Recognition of a DUF3781 domain-containing protein by a nanobody

How does one binding surface grip a helix, the edge of a strand and a proline-rich loop at once? This site on a DUF3781 domain-containing protein from Eubacteriales presents all three. Nonpolar prolines and alanines lie among charged arginines and exposed backbone groups, so a partner must cover hydrocarbon without leaving polar atoms stranded. The partner here is a nanobody (VHH) of 125 residues, and both chains are numbered sequentially as shown.

Target sequence: MRRVAPARAGEGTVRENTAPPRPHELHTTPLGAARLCKNLGFAPQDVMRQCIRCIAQPGAVYQRRGKNWYITSADCEFVVNAGSGTVITAHRRPPPQNGS

Starting nanobody: EVQLLESGGGEVQPGGSLRLSCAASGFTSDYDYMSWYRQAPGKQREWVSTIFSSGLTVYAESVKGRFTISRDNAKNTLYLQMSSLRAEDTAVYYCAKGVPVPADSENTATLYTYWGQGTLVTVKP

Computed backbone of the complex, before any changes:
């Protein structure tokens, strides 16, 4: 144990913790889809395509907090499980600018 | 270093077709995806379409069914096939390529976007 730190931070996390989720590999559950439709106003048949589009917009910020990525894009925040790529939920956020 | 160069713009009559091309160089990342944006005079730049490395495509509602995005990985070239063109499609079209990059904060990445210089599409009234 002494000589080999059980996992160096980079080594133990390189496969999951340092790589943001790939937008095209994201998915959701039926409950997650219902939350996304309700919270963001997307049509049910289009909800994942619209979420993937939002997450892939220029300037999106991906922040790892615990087991989840928090992805801020425009006026929305998405919560994505880092291990599974499941979009858990999303919410609108107050706009950060635009003259108010 | 990434470089993007659009071509294929021009003048066309309503109902016509054009194919835009974007030659990309200097990029090999797995988080790679490519998009088309457009900006009409006096308007904000608007998203048109995105293709992901998996081949998944998404479109803005205003172009769905009329435009087709594709890419040739061997040539590292992005395309936008535009058909049934309308006057409101008149704009400078920009190729864009997104890359997640580490930010200043730990456990944070920002989606950095490279932009081309644009190619003008004019649909005559």
């Amino acid at each position: 144990m002494r000589r080999v730190a059980p996992a160096r931070a980079g080594e133990g996390t390189v496969r999951e913790n340092t790589a943001p989720p790939r937008p095209h590999e994201l998915h959701t559950t039926p409950l997650g889809a219902a939350r996304l439709c309700k919270n963001l106003g997307f049509a049910p048949q289009d909800v994942m395509r619209q979420c993937i589009r939002c997450i892939a917009q220029p300037g999106a910020v991906y922040q790892r907090r615990g087991k989840n990525w928090y992805i801020t894009s425009a006026d929305c925040e998405f919560v994505v499980n880092a291990g599974s790529g499941t979009v858990i939920t999303a919410h609108r956020r107050p706009p950060p600018q635009n003259g108010s | 270093e990434v470089q993007l160069l659009e071509s294929g713009g021009g003048e066309v009559q309503p109902g016509g077709s054009l194919r835009l091309s974007c030659a990309a160089s200097g990029f090999t990342s797995d988080y790679d995806y490519m998009s088309w944006y457009r900006q009409a005079p006096g308007k904000q730049r608007e998203w048109v379409s995105t293709i992901f490395s998996s081949g998944l495509t998404v479109y803005a509602e205003s172009v769905k069914g009329r435009f087709t995005i594709s890419r040739d990985n061997a040539k590292n070239t992005l395309y936008l096939q535009m058909s049934s063109l309308r006057a409101e499609d008149t704009a400078v079209y920009y190729c864009a390529k997104g890359v997640p990059v580490p930010a200043d904060s730990e456990n944070t990445a920002t989606l950095y976007t490279y932009w081309g210089q644009g190619t003008l599409v004019t649909v005559k009234p």

Every structure, and every judgment that a replacement raises, lowers or preserves binding, comes from computation rather than measurement.

In the starting model, the binder's CDR1 meets the target loop around Ala19 and Arg22. CDR2 lies against the target's helices, and CDR3 forms backbone hydrogen bonds along the target from Gly59 to Arg64. The binder's framework also takes part, with Trp47 against target Arg53, and Tyr37 and Trp115 against target Pro58. Each design is made from, and compared with, the best one so far, called the parent.

(1) Introducing A109R is predicted to lower binding to the target sharply. In the parent, Ala109 of CDR3 shares a backbone hydrogen bond with target Tyr62. Arginine could make the same bond, so the difficulty presumably lies in accommodating its long, charged side chain in this parent. The design yields no reliable model of the complex to test that idea, and it is set aside.

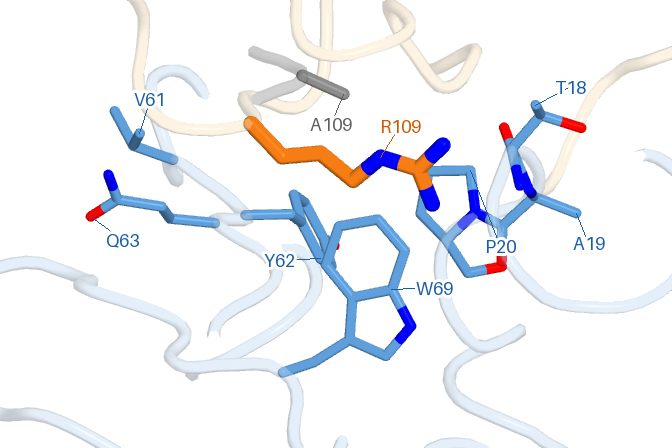
A109R is laid onto the parent's pose, with the old side chain in gray, the new one in orange, and target residues including Thr18, Pro20 and Tyr62 in blue. Throughout, dashed lines are the polar contacts of just the one model drawn; the text counts only contacts that most of the models share.

(2) With Y31V, computed binding comes out weaker than for the parent. Tyr31 of CDR1 rests against target Ala19 and Arg22 and hydrogen-bonds to the backbone of target Pro20. Valine is shorter and has no hydroxyl, so it probably cannot reproduce these contacts, although its placement is uncertain. Tyrosine stays.

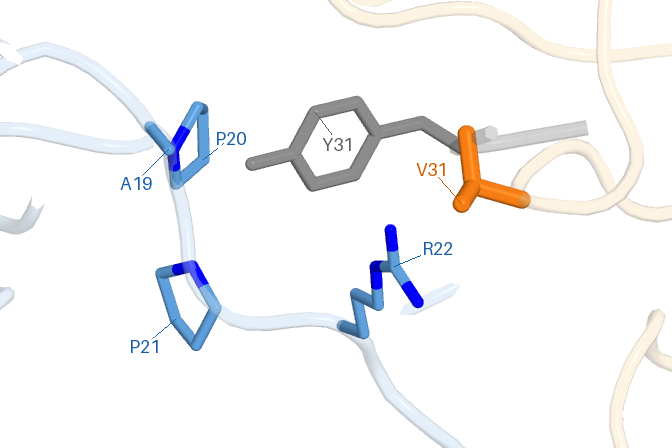
Y31V is superimposed on the parent's pose beside target Ala19, Pro20, Pro21 and Arg22.

(3) If T108W+A109Y is introduced, the predicted verdict for binding is impairment. Thr108 of CDR3 only grazes target Val61, Tyr62 and Gln63, while its neighbor Ala109 pairs with that strand through the backbone. Two large rings may crowd the pairing, but no dependable pose emerges, and neither replacement can be blamed separately. The parent is retained.

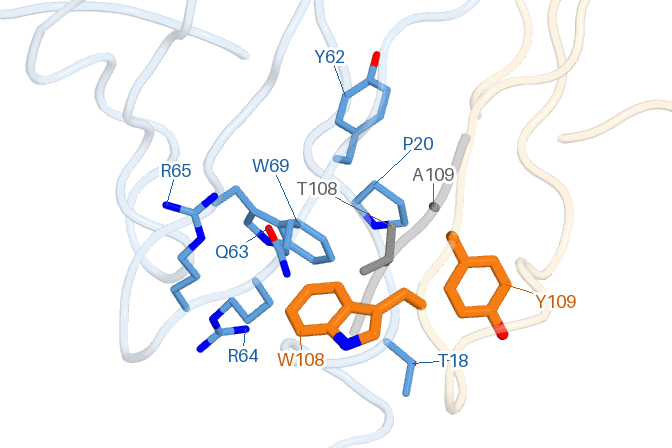
T108W+A109Y is laid onto the parent's pose near target Pro20, Tyr62, Gln63 and Trp69.

(4) Carrying V58L, the binder forms a modelled interaction with the target that is much stronger than that of the parent. Val58 of CDR2 reaches only target Arg49, whereas leucine also lies against Arg53, one helical turn along. Binder Leu56 gains contact with target Ile52 as well. An arginine has a hydrocarbon stem beneath its charged tip, and leucine's extra carbon plausibly lets it span two such stems. This design becomes the parent.

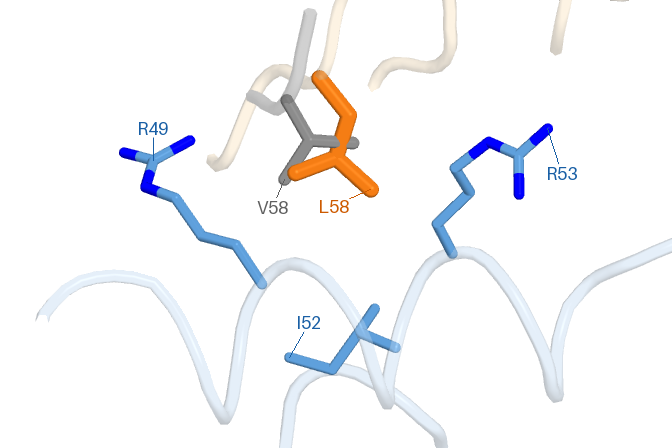
V58L is shown with target Arg49, Ile52 and Arg53.

(5) With the parent as the baseline, T108D greatly lowers predicted affinity for the target. The binder's threonine touches the target strand only lightly, but a light contact does not make a position free to vary. Aspartate may bring a charge where it loses water without finding a partner, though there is no trustworthy pose to confirm this. The replacement is dropped.

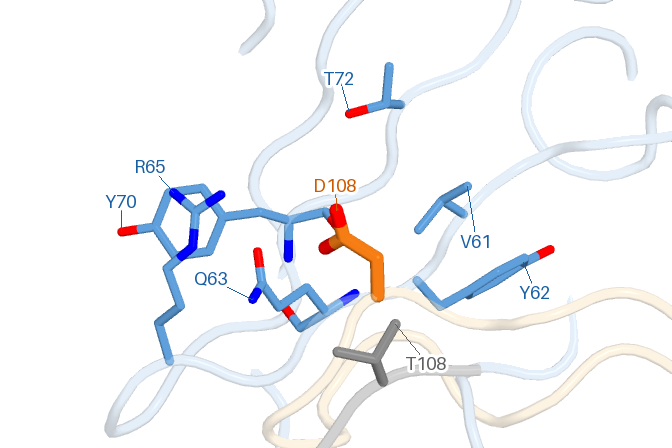
T108D is overlaid on the parent's pose near target Val61, Tyr62, Gln63 and Arg65.

(6) Introducing A109R into the parent that now contains V58L is expected to leave binding about the same. The binder shifts and keeps its backbone bond to target Tyr62, while the arginine hydrogen-bonds to target Thr18 and leans on Pro20. Binder Leu56 gains contact with target His24, but binder Glu61 comes close to the like charge of target Asp46, so gains and costs may cancel. The contrast with design 1 shows that the effect of a replacement can depend on the rest of the binder. The parent keeps alanine.

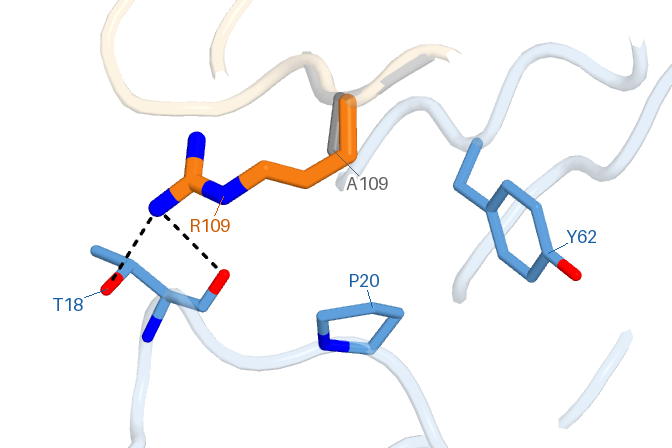
A109R is shown with target Thr18, Pro20 and Tyr62.

(7) With A109D, predicted binding comes out far weaker than for the parent. The bound arrangement is uncertain, so the fate of the backbone bond to target Tyr62 is unknown. Unlike arginine, aspartate holds its charge close to the main chain, where strand pairing might cut it off from water. It is not carried forward.

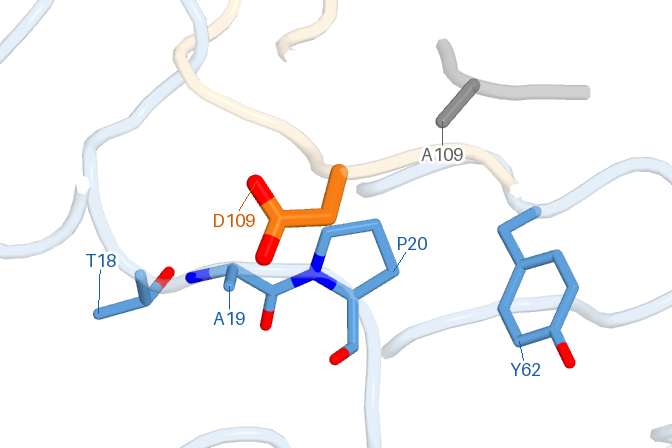
A109D is laid onto the parent's pose beside target Thr18, Ala19, Pro20 and Tyr62.

(8) If G98F+L111Y is introduced, the computed verdict for binding is a large improvement. Both positions belong to CDR3. Gly98 has no lasting contact with the target, whereas phenylalanine settles against target Pro58. Leu111 touches target Ala56, Gln57 and Ala60 and makes backbone bonds to Gly59 and Ala60. Tyrosine instead lies against target Pro20, Pro23 and Tyr62 and hydrogen-bonds to the backbone of Pro21.

As the binder shifts, its Phe27 reaches target Gly10, its Tyr33 bonds to the backbone of target Ala56, and its Leu56 trades target Ile52 for His24. Binder Tyr31 loses both its packing and its hydrogen bond with target Pro20. Aromatic faces pair well with proline rings, which may explain the gain, but the credit cannot be divided between the two replacements. Both pass into the new parent.

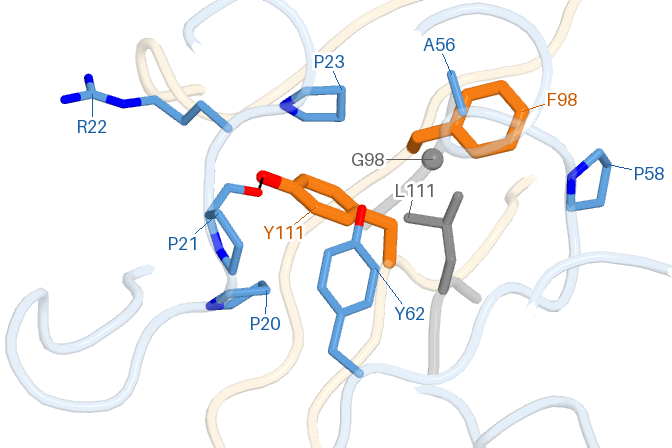
G98F+L111Y is shown with the old binder laid onto the new pose, among target Pro20, Pro21, Pro23, Pro58 and Tyr62.

(9) Carrying Y31F, the binder is predicted to form a much weaker interaction with the target than the parent does. Only a hydroxyl is removed, yet the ring no longer holds against target Ala19 and Arg22. The binder moves, separating its Phe27 from target Gly10 and its Ser54 and Leu56 from target His24. The hydroxyl appears to matter, but the contacts do not explain why, since its bond to target Pro20 is already absent in the parent. Tyrosine is kept.

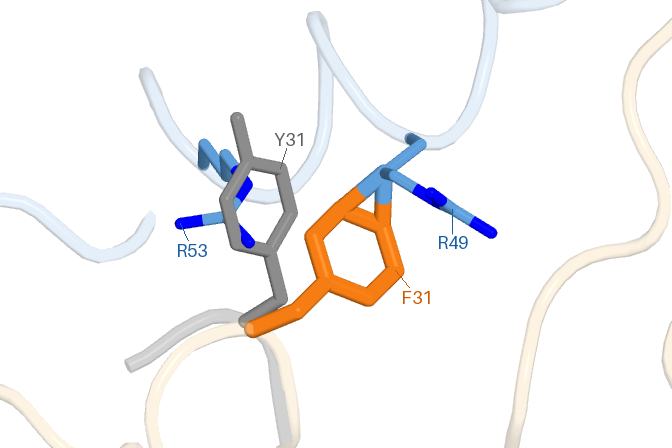
Y31F is shown with the old binder laid onto the new pose, together with target Arg49 and Arg53.

(10) Taking the parent as the baseline, N107D+Y112N sharply lowers computed affinity. In the parent's CDR3, Asn107 lies against target Arg64 and bonds with its backbone, while Tyr112 covers target Arg3, Val4 and Ala5. An aspartate near arginine looks attractive, but any benefit may be outweighed by the loss of the tyrosine's broad surface. The model gives no secure pose, the two effects cannot be separated, and neither replacement is kept.

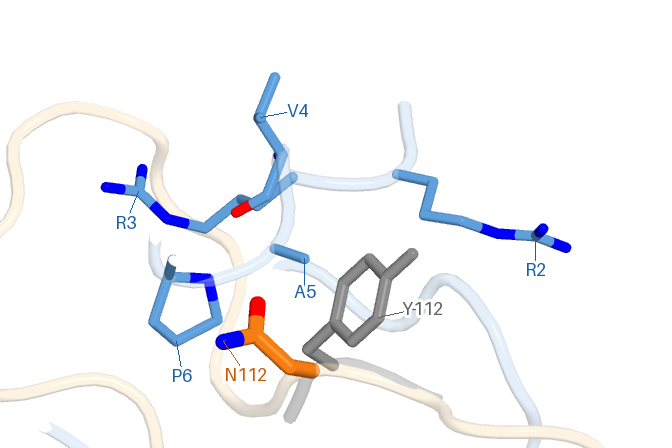
Y112N is superimposed on the parent's pose beside target Arg3, Val4 and Ala5.

(11) Introducing D30E+F98G is expected to lower binding substantially. Asp30 of CDR1 forms a salt bridge with target Arg22, which the longer glutamate fails to keep despite its identical charge. Glycine at binder position 98 gives up the contact with target Pro58. In the altered pose, binder Phe27, Tyr31 and Tyr33 also lose interactions with target Gly10, Ala19 and Ala56, respectively. Either replacement could be responsible, and the parent stands.

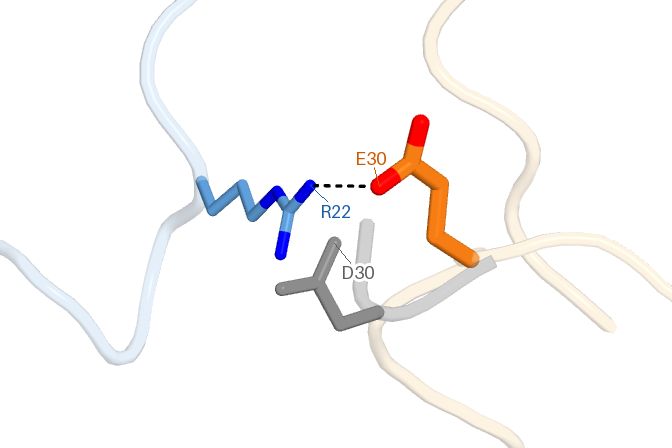
D30E is shown with target Arg22.

(12) With A109M, modelled binding comes out much weaker than for the parent. In this parent, binder Ala109 fits against target Pro20 and Trp69. Methionine keeps the backbone bond to target Tyr62 and touches Pro20 and Tyr62, but no longer Trp69. The binder repositions, so that its Asp32 meets target Arg22, its Tyr31 leaves target Ala19 and Arg22, and its Phe27 leaves target Gly10. The extra bulk seems to be accommodated at the expense of CDR1, and alanine stays.

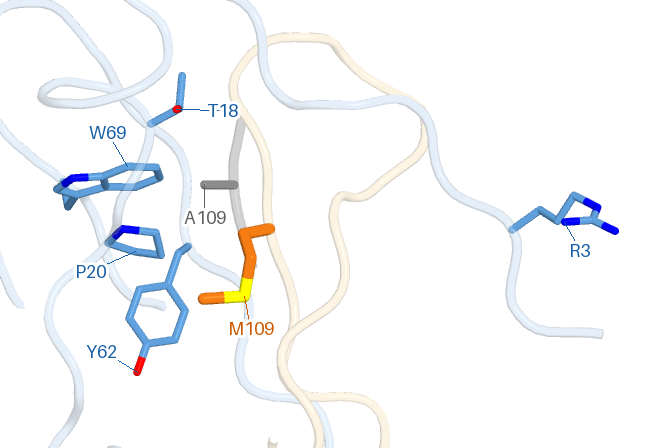
A109M is shown among target Thr18, Pro20, Tyr62 and Trp69.

(13) If T108V+Y111L is introduced, the predicted verdict is severe impairment. The parent's Thr108 now hydrogen-bonds to target Gln63, which valine can only touch. Leucine at binder position 111 returns to target Ala56 and Ala60, abandoning the tyrosine's contacts with target Pro20, Pro21, Pro23 and Tyr62. The pose changes, and binder Phe27, Tyr31 and Tyr33 suffer the same losses as in design 11. Both replacements remove a hydroxyl and either may be costly. The pair is discarded.

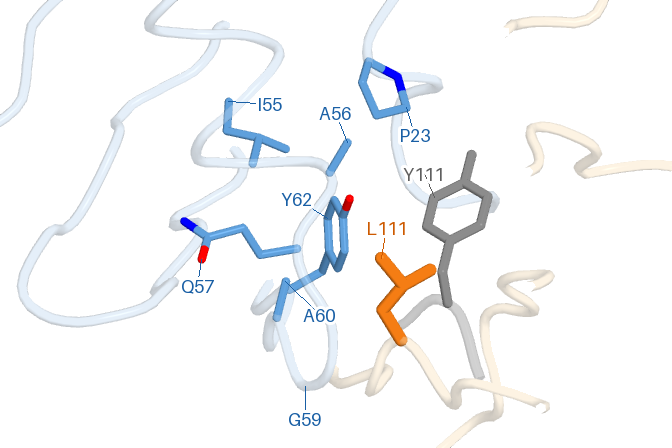
Y111L is shown with target Pro23, Ala56, Ala60 and Tyr62.

(14) Carrying Y31G+P102S, the binder forms a computed interaction that is far weaker than that of the parent. Glycine removes the binder ring that lies on target Ala19 and Arg22. Serine replaces a CDR3 proline that touches target Thr18 and probably stiffens its own loop. The result agrees with the other replacements of binder Tyr31, but with two changes and no reliable pose the cause remains open. The parent is unchanged.

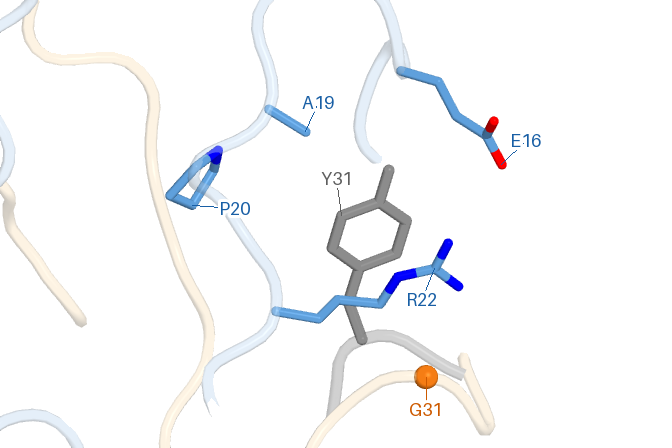
Y31G is laid onto the parent's pose near target Glu16, Ala19, Pro20 and Arg22.

(15) With the parent as the baseline, F98R greatly lowers expected affinity. The arginine still touches target Pro58 and even adds a hydrogen bond to the backbone of target Ala56, but the binder shifts and its Tyr31 loses target Ala19. A neutral aromatic face probably suits this proline better than a flexible, charged chain, and the added bond does not appear to compensate. Phenylalanine is retained.

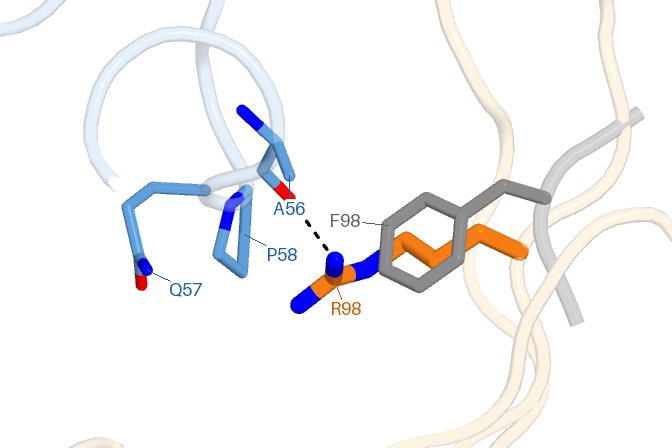
F98R is shown with target Ala56, Gln57 and Pro58.

(16) Introducing D30G+Y114F is predicted to lower binding steeply. Glycine removes the binder's salt bridge to target Arg22, and the faint contact of CDR3 Tyr114 with target Ala5 does not persist with phenylalanine. Binder Phe27, Tyr31 and Pro100 also lose target Gly10, Ala19 and Val14, respectively. The salt bridge is a plausible cause, although binder Asp30 is never replaced alone. Neither replacement is adopted.

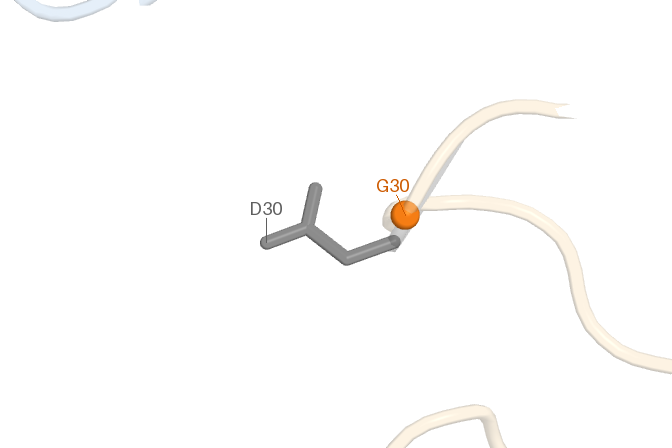
D30G is shown with the old binder laid onto the new pose and no target residue near enough to draw.

The best design overall is design 8, which carries V58L+G98F+L111Y. It is predicted to bind far better than the starting nanobody, and its interface is modelled with confidence.

Final sequence: EVQLLESGGGEVQPGGSLRLSCAASGFTSDYDYMSWYRQAPGKQREWVSTIFSSGLTLYAESVKGRFTISRDNAKNTLYLQMSSLRAEDTAVYYCAKFVPVPADSENTATYYTYWGQGTLVTVKP

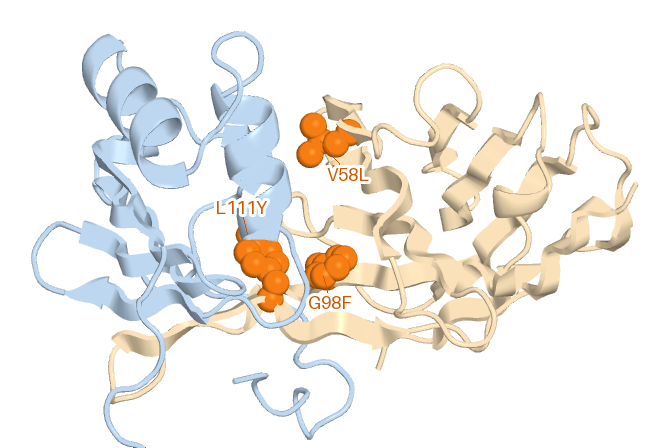
The whole final complex is shown with the target in pale blue, the binder in pale orange, and the side chains that differ from the start as orange spheres.

The predictions favor a binder that meets this target's prolines with aromatic rings. Binder Phe98 joins Tyr37 and Trp115 around target Pro58, while binder Tyr111 lies against target Pro20, Pro23 and Tyr62 and bonds to the loop's backbone. On the helical face, they favor leucine over valine at binder position 58, where it reaches target Arg49, Ile52 and Arg53. Binder Tyr33, Trp47 and Phe52 also cover the helices, though alternatives to them are untested.

Along the target strand, the models favor backbone pairing through binder Asn107 and Ala109, with a small, neutral hydrogen-bonding residue, threonine, between them. In CDR1 they favor tyrosine at 31, even over phenylalanine. Binder Asp30 opposite target Arg22 and binder Tyr112 against the target's N-terminal segment also seem worth keeping, on the weaker evidence of paired replacements. The binder features to avoid are negative charge at 108 or 109, arginine at 98, and added bulk at 109, which is at best tolerated and more often lowers predicted binding.